Minibinder design against a Deinococcus Pleckstrin homology domain-containing protein

The binder covers a largely nonpolar surface on a bacterial Pleckstrin homology domain-containing protein from Deinococcus, where a short helical segment lies beside strands and loops. All structures and changes in binding described here are predictions of a computational model, not experimental observations.

Target sequence: MITLTFGPNTLILDVMGLDRLWSLKSHLELPLSHIQQVRVEEQAAIPWKEGLRAPGTHLPGVLAAGTFYTHGRKVFADIREGQPALVLELHHESYDQLIFQTDDLQADLLRIREALPS

Starting binder, 66 residues: DEISAEEFVELFSRVFEELAKNMSDDEREEMIEYFQDLFLEWRSKGGSRRTFAELYARFVRRFGRR

Co-folded model of the target and the binder:
Amino acid sequence: MITLTFGPNTLILDVMGLDRLWSLKSHLELPLSHIQQVRVEEQAAIPWKEGLRAPGTHLPGVLAAGTFYTHGRKVFADIREGQPALVLELHHESYDQLIFQTDDLQADLLRIREALPS
Amino acid sequence: DEISAEEFVELFSRVFEELAKNMSDDEREEMIEYFQDLFLEWRSKGGSRRTFAELYARFVRRFGRR
Repeated sequence: MITLTFGPNTLILDVMGLDRLWSLKSHLELPLSHIQQVRVEEQAAIPWKEGLRAPGTHLPGVLAAGTFYTHGRKVFADIREGQPALVLELHHESYDQLIFQTDDLQADLLRIREALPS
Repeated sequence: DEISAEEFVELFSRVFEELAKNMSDDEREEMIEYFQDLFLEWRSKGGSRRTFAELYARFVRRFGRR
């Protein structure tokens, strides 16, 4: 579970609870101007790929938390698979995409959209 | 006679959190890899409560002597 905090020009993502252990990350911060798109993925999942390991935890069909490399992109995920998640498409960042879940996904979708620069 | 994948994670989470408190980052990564391997083994053997109990005992034996 991720909690969002909005600064004047930044978005802070805090990883909550045991997900800090599963993802091996507690915090991400980025400029709002680096967010190209926000959307909802109704059935979020990370493709399982044997033989490649990245920092974090992947229990296929259950949990994806950490850093993943998929389709030539670097992705941070903190999701319970098969459930709706927010997706941020990024530029000028080391991650190409952030995929995560919050307590009120629709409210946070709107908050991010309202905060994006025109 | 079965447990769910969610129950598997929940039951492990209590011992996992306690053990992780006193671990280095490298030790935590090792424990996570071992846990992932146990999850896959448990699922491949039908996800039974009996298999879970065997794997849980192995996990505690491997990491519980800190």

At the start, the binder's first helix meets target Leu18, Leu21 and Trp22. Its second helix runs from target Leu21, Trp22 and Leu24 across Arg53 and the stretch from Thr57 to Val62, also reaching Trp48. Each round edits the binder and is compared with the working design, the best so far.

Round 1. Arg28→Tyr + Ile32→Thr scores far below the starting design. Both positions are in helix 2, where Arg28 rests against target Leu21 and Ile32 contacts target Leu21, Leu24 and Thr57. The variant cannot be placed reliably on the target. A smaller, more polar threonine probably suits these leucines poorly, but the tyrosine may also contribute.

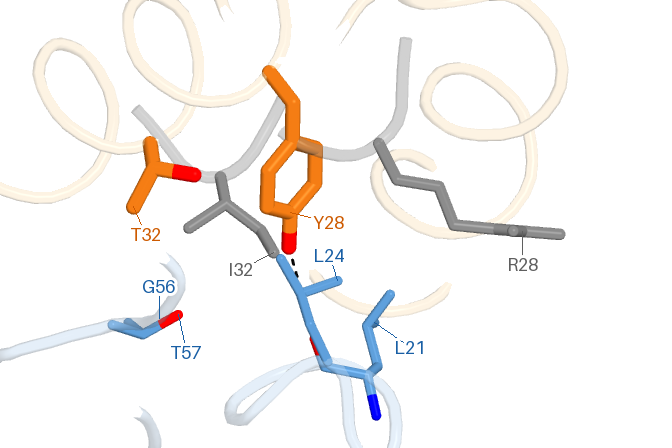
Arg28→Tyr + Ile32→Thr near target Leu21, Leu24 and Thr57, with old side chains gray, new ones orange and target residues blue. Only one of the repeated predictions is pictured each time, with dashes for its possible hydrogen bonds; a bond that most other predictions lack is treated as absent in the text.

Round 2. Glu33→Asp + Arg43→Phe is predicted to impair binding severely. In helix 2, Glu33 lies against target Arg53, and Arg43 hydrogen-bonds to the backbone of target Pro60. Aspartate has less reach and phenylalanine cannot donate that bond, so either could explain why no dependable binding mode emerges.

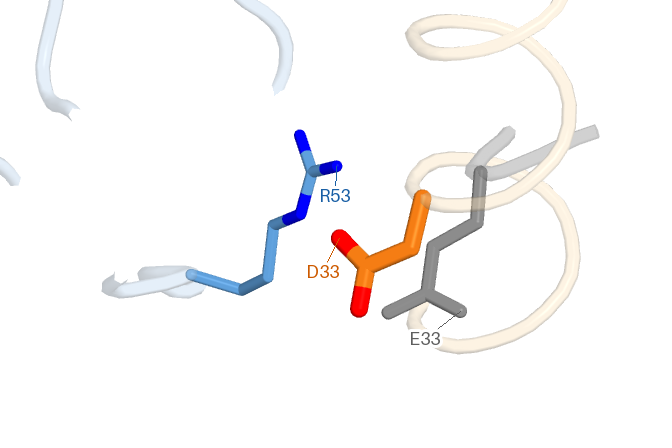
Glu33→Asp beside target Arg53.

Round 3. With Ala20→Ser + Ile32→Gly, predicted affinity falls. Ala20 in helix 1 and Ile32 both touch target Leu21, and the variant's placement is uncertain. Serine adds polarity, while glycine removes a side chain and tends to destabilize helices. Both plausibly weaken the nonpolar cover over this leucine.

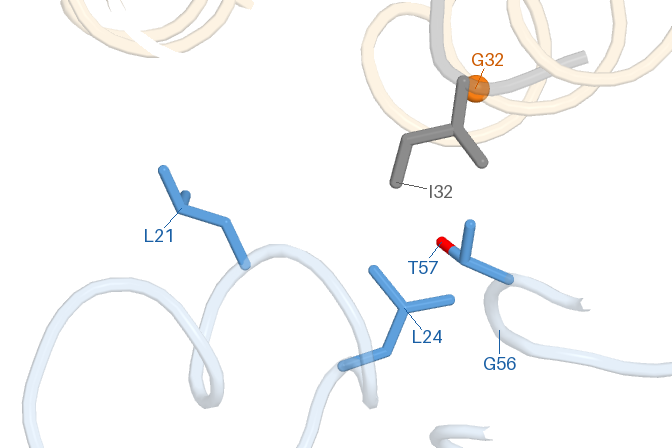
Ile32→Gly near target Leu21, Leu24 and Thr57.

Round 4. Gln36→Phe gives a much poorer predicted binder. From helix 2, the glutamine lies along target Thr57 and Leu59 and hydrogen-bonds to the His58 backbone. This edit alone leaves the model without a convincing complex, probably because the bulky ring cannot satisfy that backbone group.

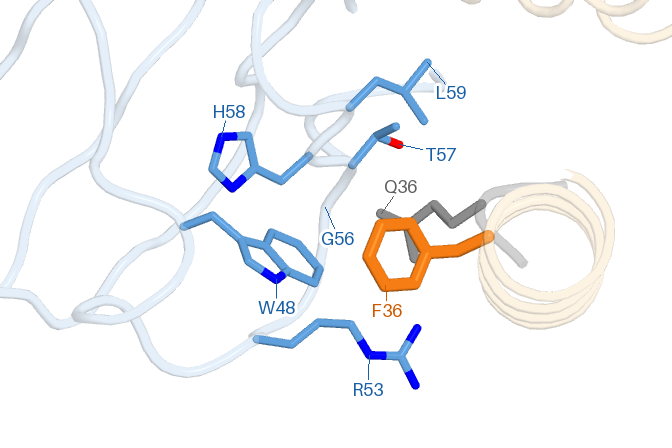
Gln36→Phe near target Thr57, His58 and Leu59.

Round 5. With Ala5→Pro + Ile32→Leu, the modelled interface improves. Near the start of helix 1, where proline is usually tolerated, Pro5 sits against target Val62, which alanine only grazed. Leu32 keeps target Leu21 and Leu24 and trades Thr57 for Trp22, and binder Val9 now meets Trp22 too. Fuller nonpolar packing may explain the gain, though neither edit is tested alone. Both enter the working design.

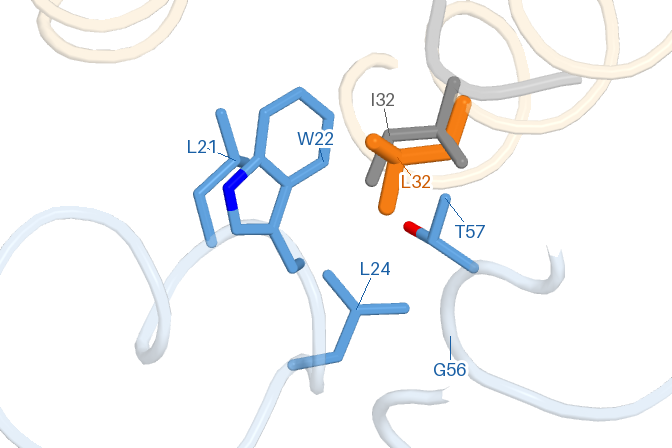
Ile32→Leu among target Leu21, Trp22, Leu24 and Thr57.

Round 6. Arg28→Gln scores about level with the working design and is not kept. Glutamine touches target Leu21 just as arginine does, suggesting that this contact needs no positive charge.

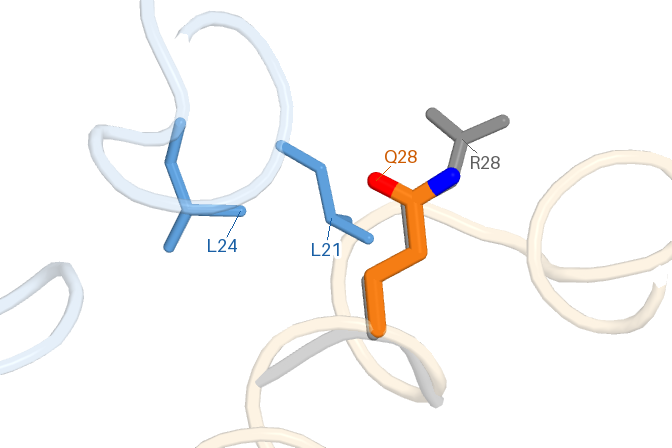
Arg28→Gln beside target Leu21 and Leu24.

Round 7. Ser13→Glu + Ser44→Arg is predicted to improve binding. In helix 1, Ser13 only brushes target Leu18 and Trp22, whereas the longer glutamate lies against Leu18, presumably through its methylene groups. Position 44 in helix 2 has no lasting target contact with either residue. The visible change is at 13, but the credit cannot be divided, and both edits are carried forward.

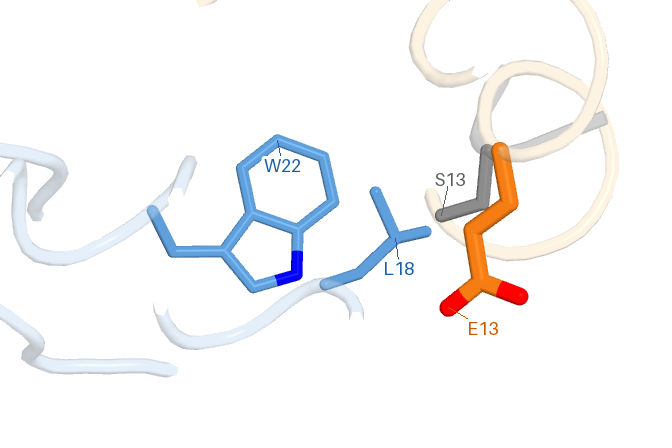
Ser13→Glu near target Leu18 and Trp22.

Round 8. Arg28→Gln, now made in the updated working design, leaves predicted affinity essentially unchanged. The contact with target Leu21 again survives, and arginine stays.

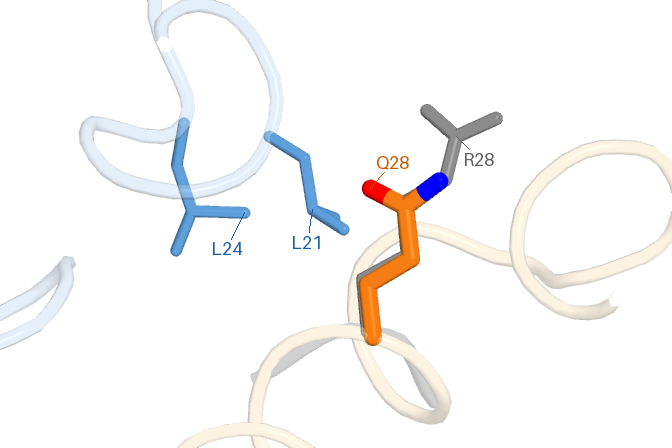
Arg28→Gln next to target Leu21 and Leu24.

Round 9. With Leu32→Gln + Glu33→Asp, the modelled interface deteriorates sharply. Leu32 contacts target Leu21, Trp22 and Leu24, and Glu33 by now forms a salt bridge with target Arg53. The variant has no trustworthy placement. An amide in the nonpolar cluster and a shorter acid are both plausible causes.

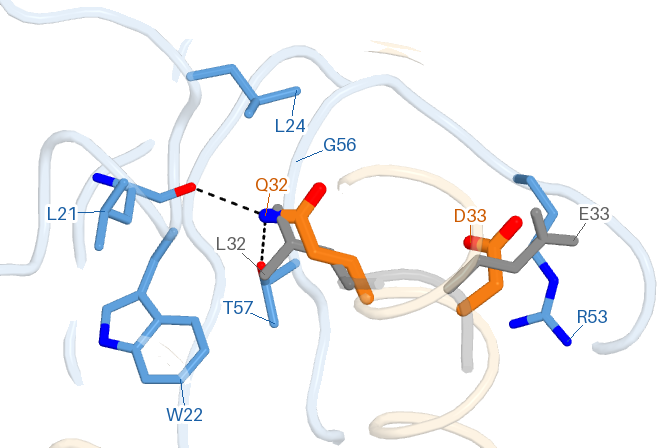
Leu32→Gln + Glu33→Asp near target Leu21, Trp22, Leu24 and Arg53.

Round 10. Leu32→Ser scores far below the working design. Serine hydrogen-bonds to target Thr57 and the Gly56 backbone, and binder Gln36 also bonds to that backbone. However, position 32 gives up its packing with target Leu21, Trp22 and Leu24, binder Arg28 leaves Leu21, and the Glu33 salt bridge to target Arg53 disappears. The new hydrogen bonds apparently cannot replace a large nonpolar side chain, a reading consistent with the threonine, glycine and glutamine variants.

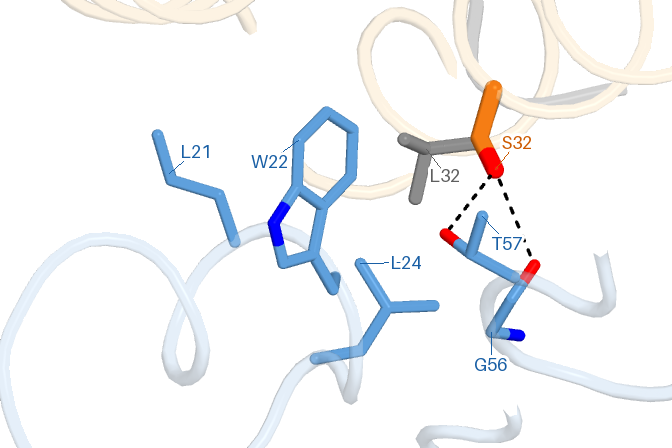
Leu32→Ser among target Leu21, Trp22, Leu24, Gly56 and Thr57.

Round 11. Phe16→Leu gives a better predicted binder. In helix 1, phenylalanine contacts target Leu21 and Trp22, while leucine retains only Trp22. The contacts do not explain the gain, although the smaller side chain may fit more easily. Leu16 joins the working design.

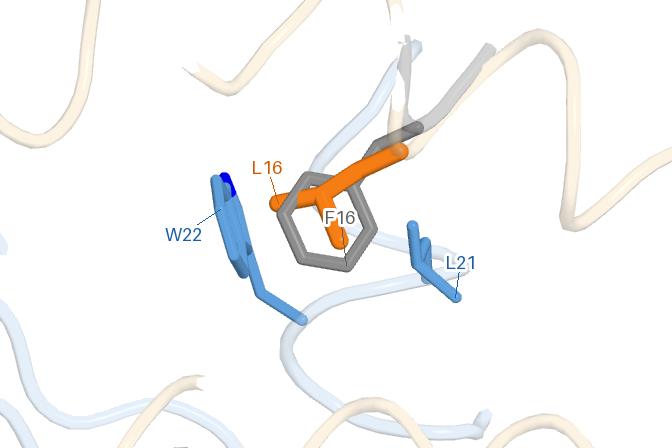
Phe16→Leu beside target Leu21 and Trp22.

Round 12. Arg14→Pro + Arg28→Gln makes little difference to predicted binding. Position 14 in helix 1 stays clear of the target, and Gln28 still meets target Leu21. Proline within a helix is generally a folding risk, even though no penalty appears here. Neither edit is kept.

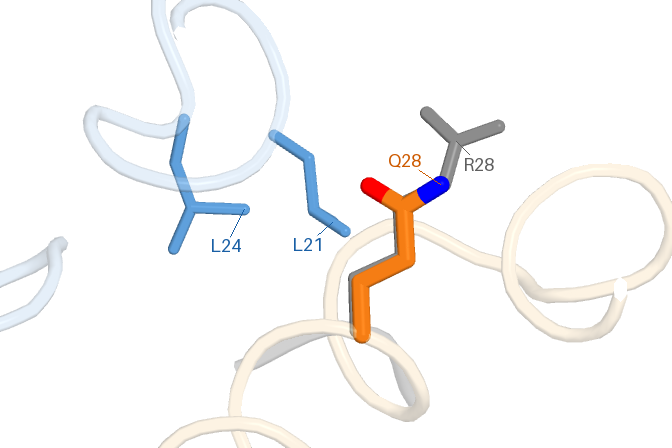
Arg28→Gln alongside target Leu21 and Leu24.

Round 13. Predicted affinity falls with Phe35→Val. The helix 2 phenylalanine spans target Trp22 and Leu59, but valine only skims Trp22 and seems too short to bridge them. Binder Pro5 and Glu13 register contacts with target Val62 and Trp22, respectively, and Gln36 shifts from target Thr57 to His58, without making up the loss.

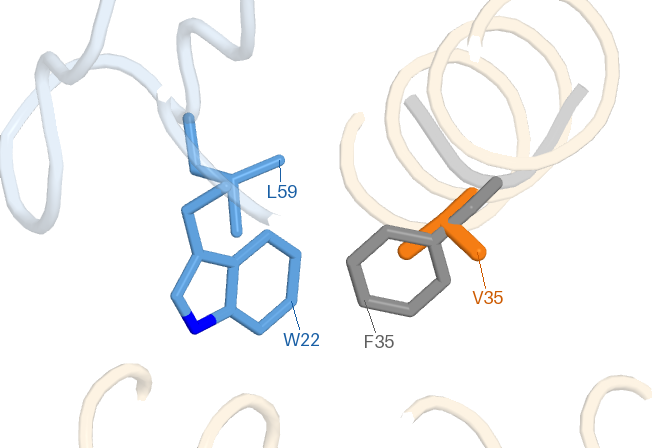
Phe35→Val near target Trp22 and Leu59.

Round 14. Val15→Leu + Phe39→Tyr scores about the same as the working design. Position 15 in helix 1 remains off the interface. In helix 2, Tyr39 keeps phenylalanine's contacts with target Leu59 and Val62, and adds packing and a backbone hydrogen bond at Pro60. Binder Val9 reaches target Leu59, and Gln36 exchanges Thr57 for His58. These additions bring no clear benefit, and the pair is dropped.

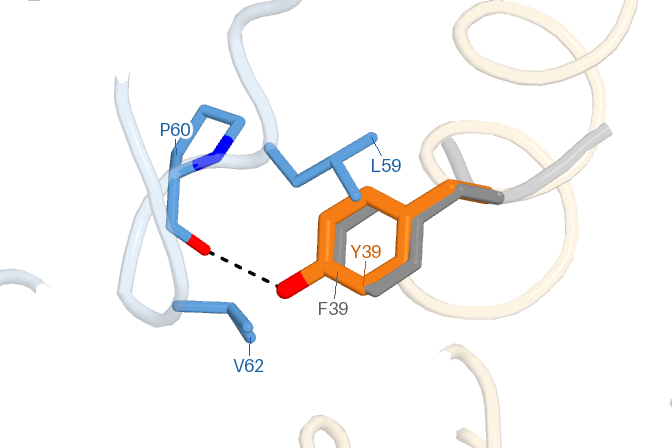
Phe39→Tyr near target Leu59, Pro60 and Val62.

Round 15. With Glu6→Arg + Glu18→Arg, both in helix 1, the modelled interface is about as good as before. Glu6 lightly touches target Gly61 and Val62, and arginine adds only glancing contacts with Glu81 and Gln83. Binder position 18 makes no stable contact in either form. The charge reversals seem too peripheral to matter and are not retained.

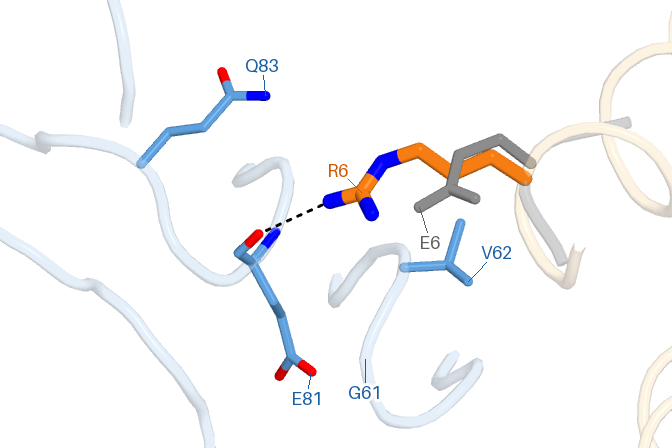
Glu6→Arg near target Gly61, Val62, Glu81 and Gln83.

Round 16. Arg28→Glu + Arg43→Gly is predicted to impair binding greatly. The two arginines contact target Leu21 and the Pro60 backbone, respectively, and without them the model finds no reliable arrangement. Like phenylalanine earlier, glycine cannot supply the side-chain hydrogen bond at 43, but the new negative charge at 28 could also be responsible.

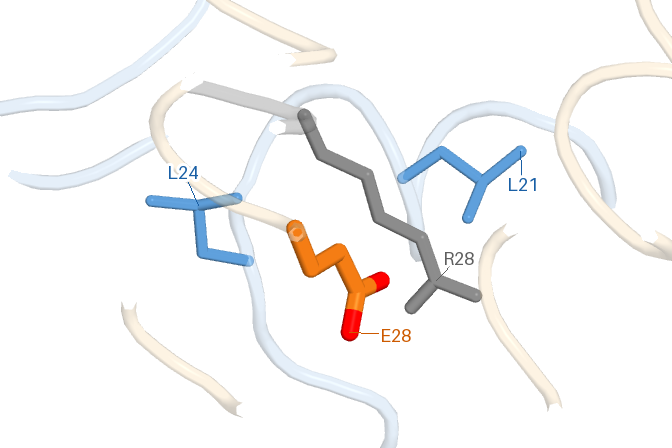
Arg28→Glu beside target Leu21 and Leu24.

Round 17. Phe35→Thr is a poorer predicted binder. Threonine holds neither target Trp22 nor Leu59. Binder Glu13 picks up target Trp22, Phe39 picks up Pro60, and Gln36 again moves from Thr57 to His58. As with valine, a short, branched side chain appears unable to fill the ring's place.

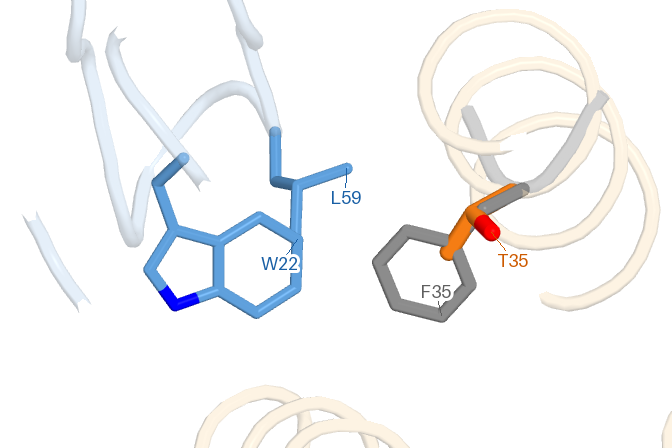
Phe35→Thr near target Trp22 and Leu59.

Round 18. With Val9→Tyr + Glu13→Leu, predicted affinity falls steeply. In helix 1, Val9 touches target Trp22, while tyrosine contacts Trp22, Leu59 and Val62 and hydrogen-bonds to Trp22 and Arg80. Position 13 switches from target Leu18 to Trp22. Binder Phe39 gains target Pro60, but Phe35 loses Trp22. Crowding around the tryptophan may displace Phe35, although neither edit can be blamed individually.

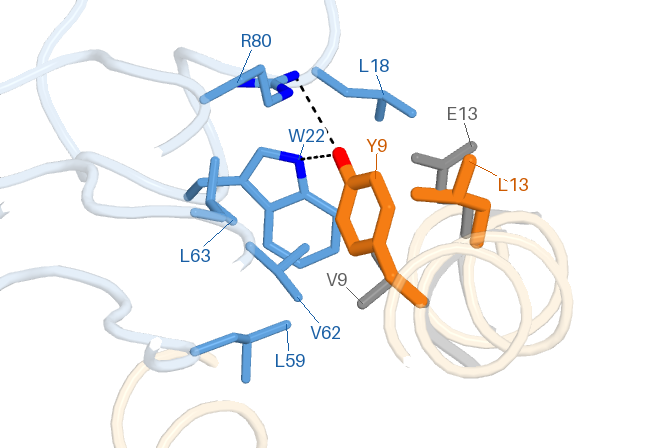
Val9→Tyr + Glu13→Leu near target Leu18, Trp22, Leu59, Val62 and Arg80.

The best design is the one from round 11, carrying Ala5→Pro + Ser13→Glu + Phe16→Leu + Ile32→Leu + Ser44→Arg. It is a far better predicted binder than the start, and its interface is modelled with confidence.

Final sequence: DEISPEEFVELFERVLEELAKNMSDDEREEMLEYFQDLFLEWRRKGGSRRTFAELYARFVRRFGRR

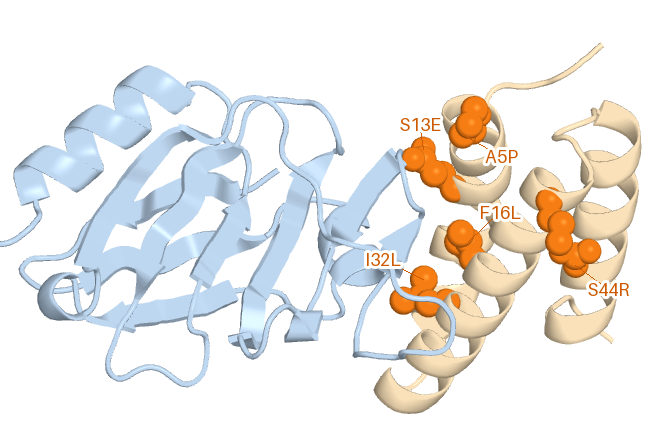
The whole final complex, with the target pale blue, the binder pale orange and side chains that differ from the start as orange spheres.

The predictions favor a nonpolar core over target Leu21, Trp22, Leu24 and Leu59. On the binder, this means a large aliphatic residue at 32, a phenylalanine at 35 and leucine rather than phenylalanine at 16. Val9 and Ala20 border this core, and Glu13 and Glu17 cover target Leu18. An aromatic residue at 39 meets target Leu59 and Val62, while Leu40 meets Trp48 and Pro60.

Around the core, the favored design uses Gln36 and Arg43 to hydrogen-bond to the target backbone at His58 and Pro60, and Glu33 and Asp37 to form salt bridges with target Arg53. Position 28 accepts arginine or glutamine.

Single edits argue against serine at 32, short side chains at 35 and phenylalanine at 36. Paired edits suggest, less firmly, avoiding other small or polar residues at 32, a shorter acid at 33, loss of Arg43 and extra bulk around target Trp22. Added hydrogen bonds are not predicted to compensate when the core packing is lost.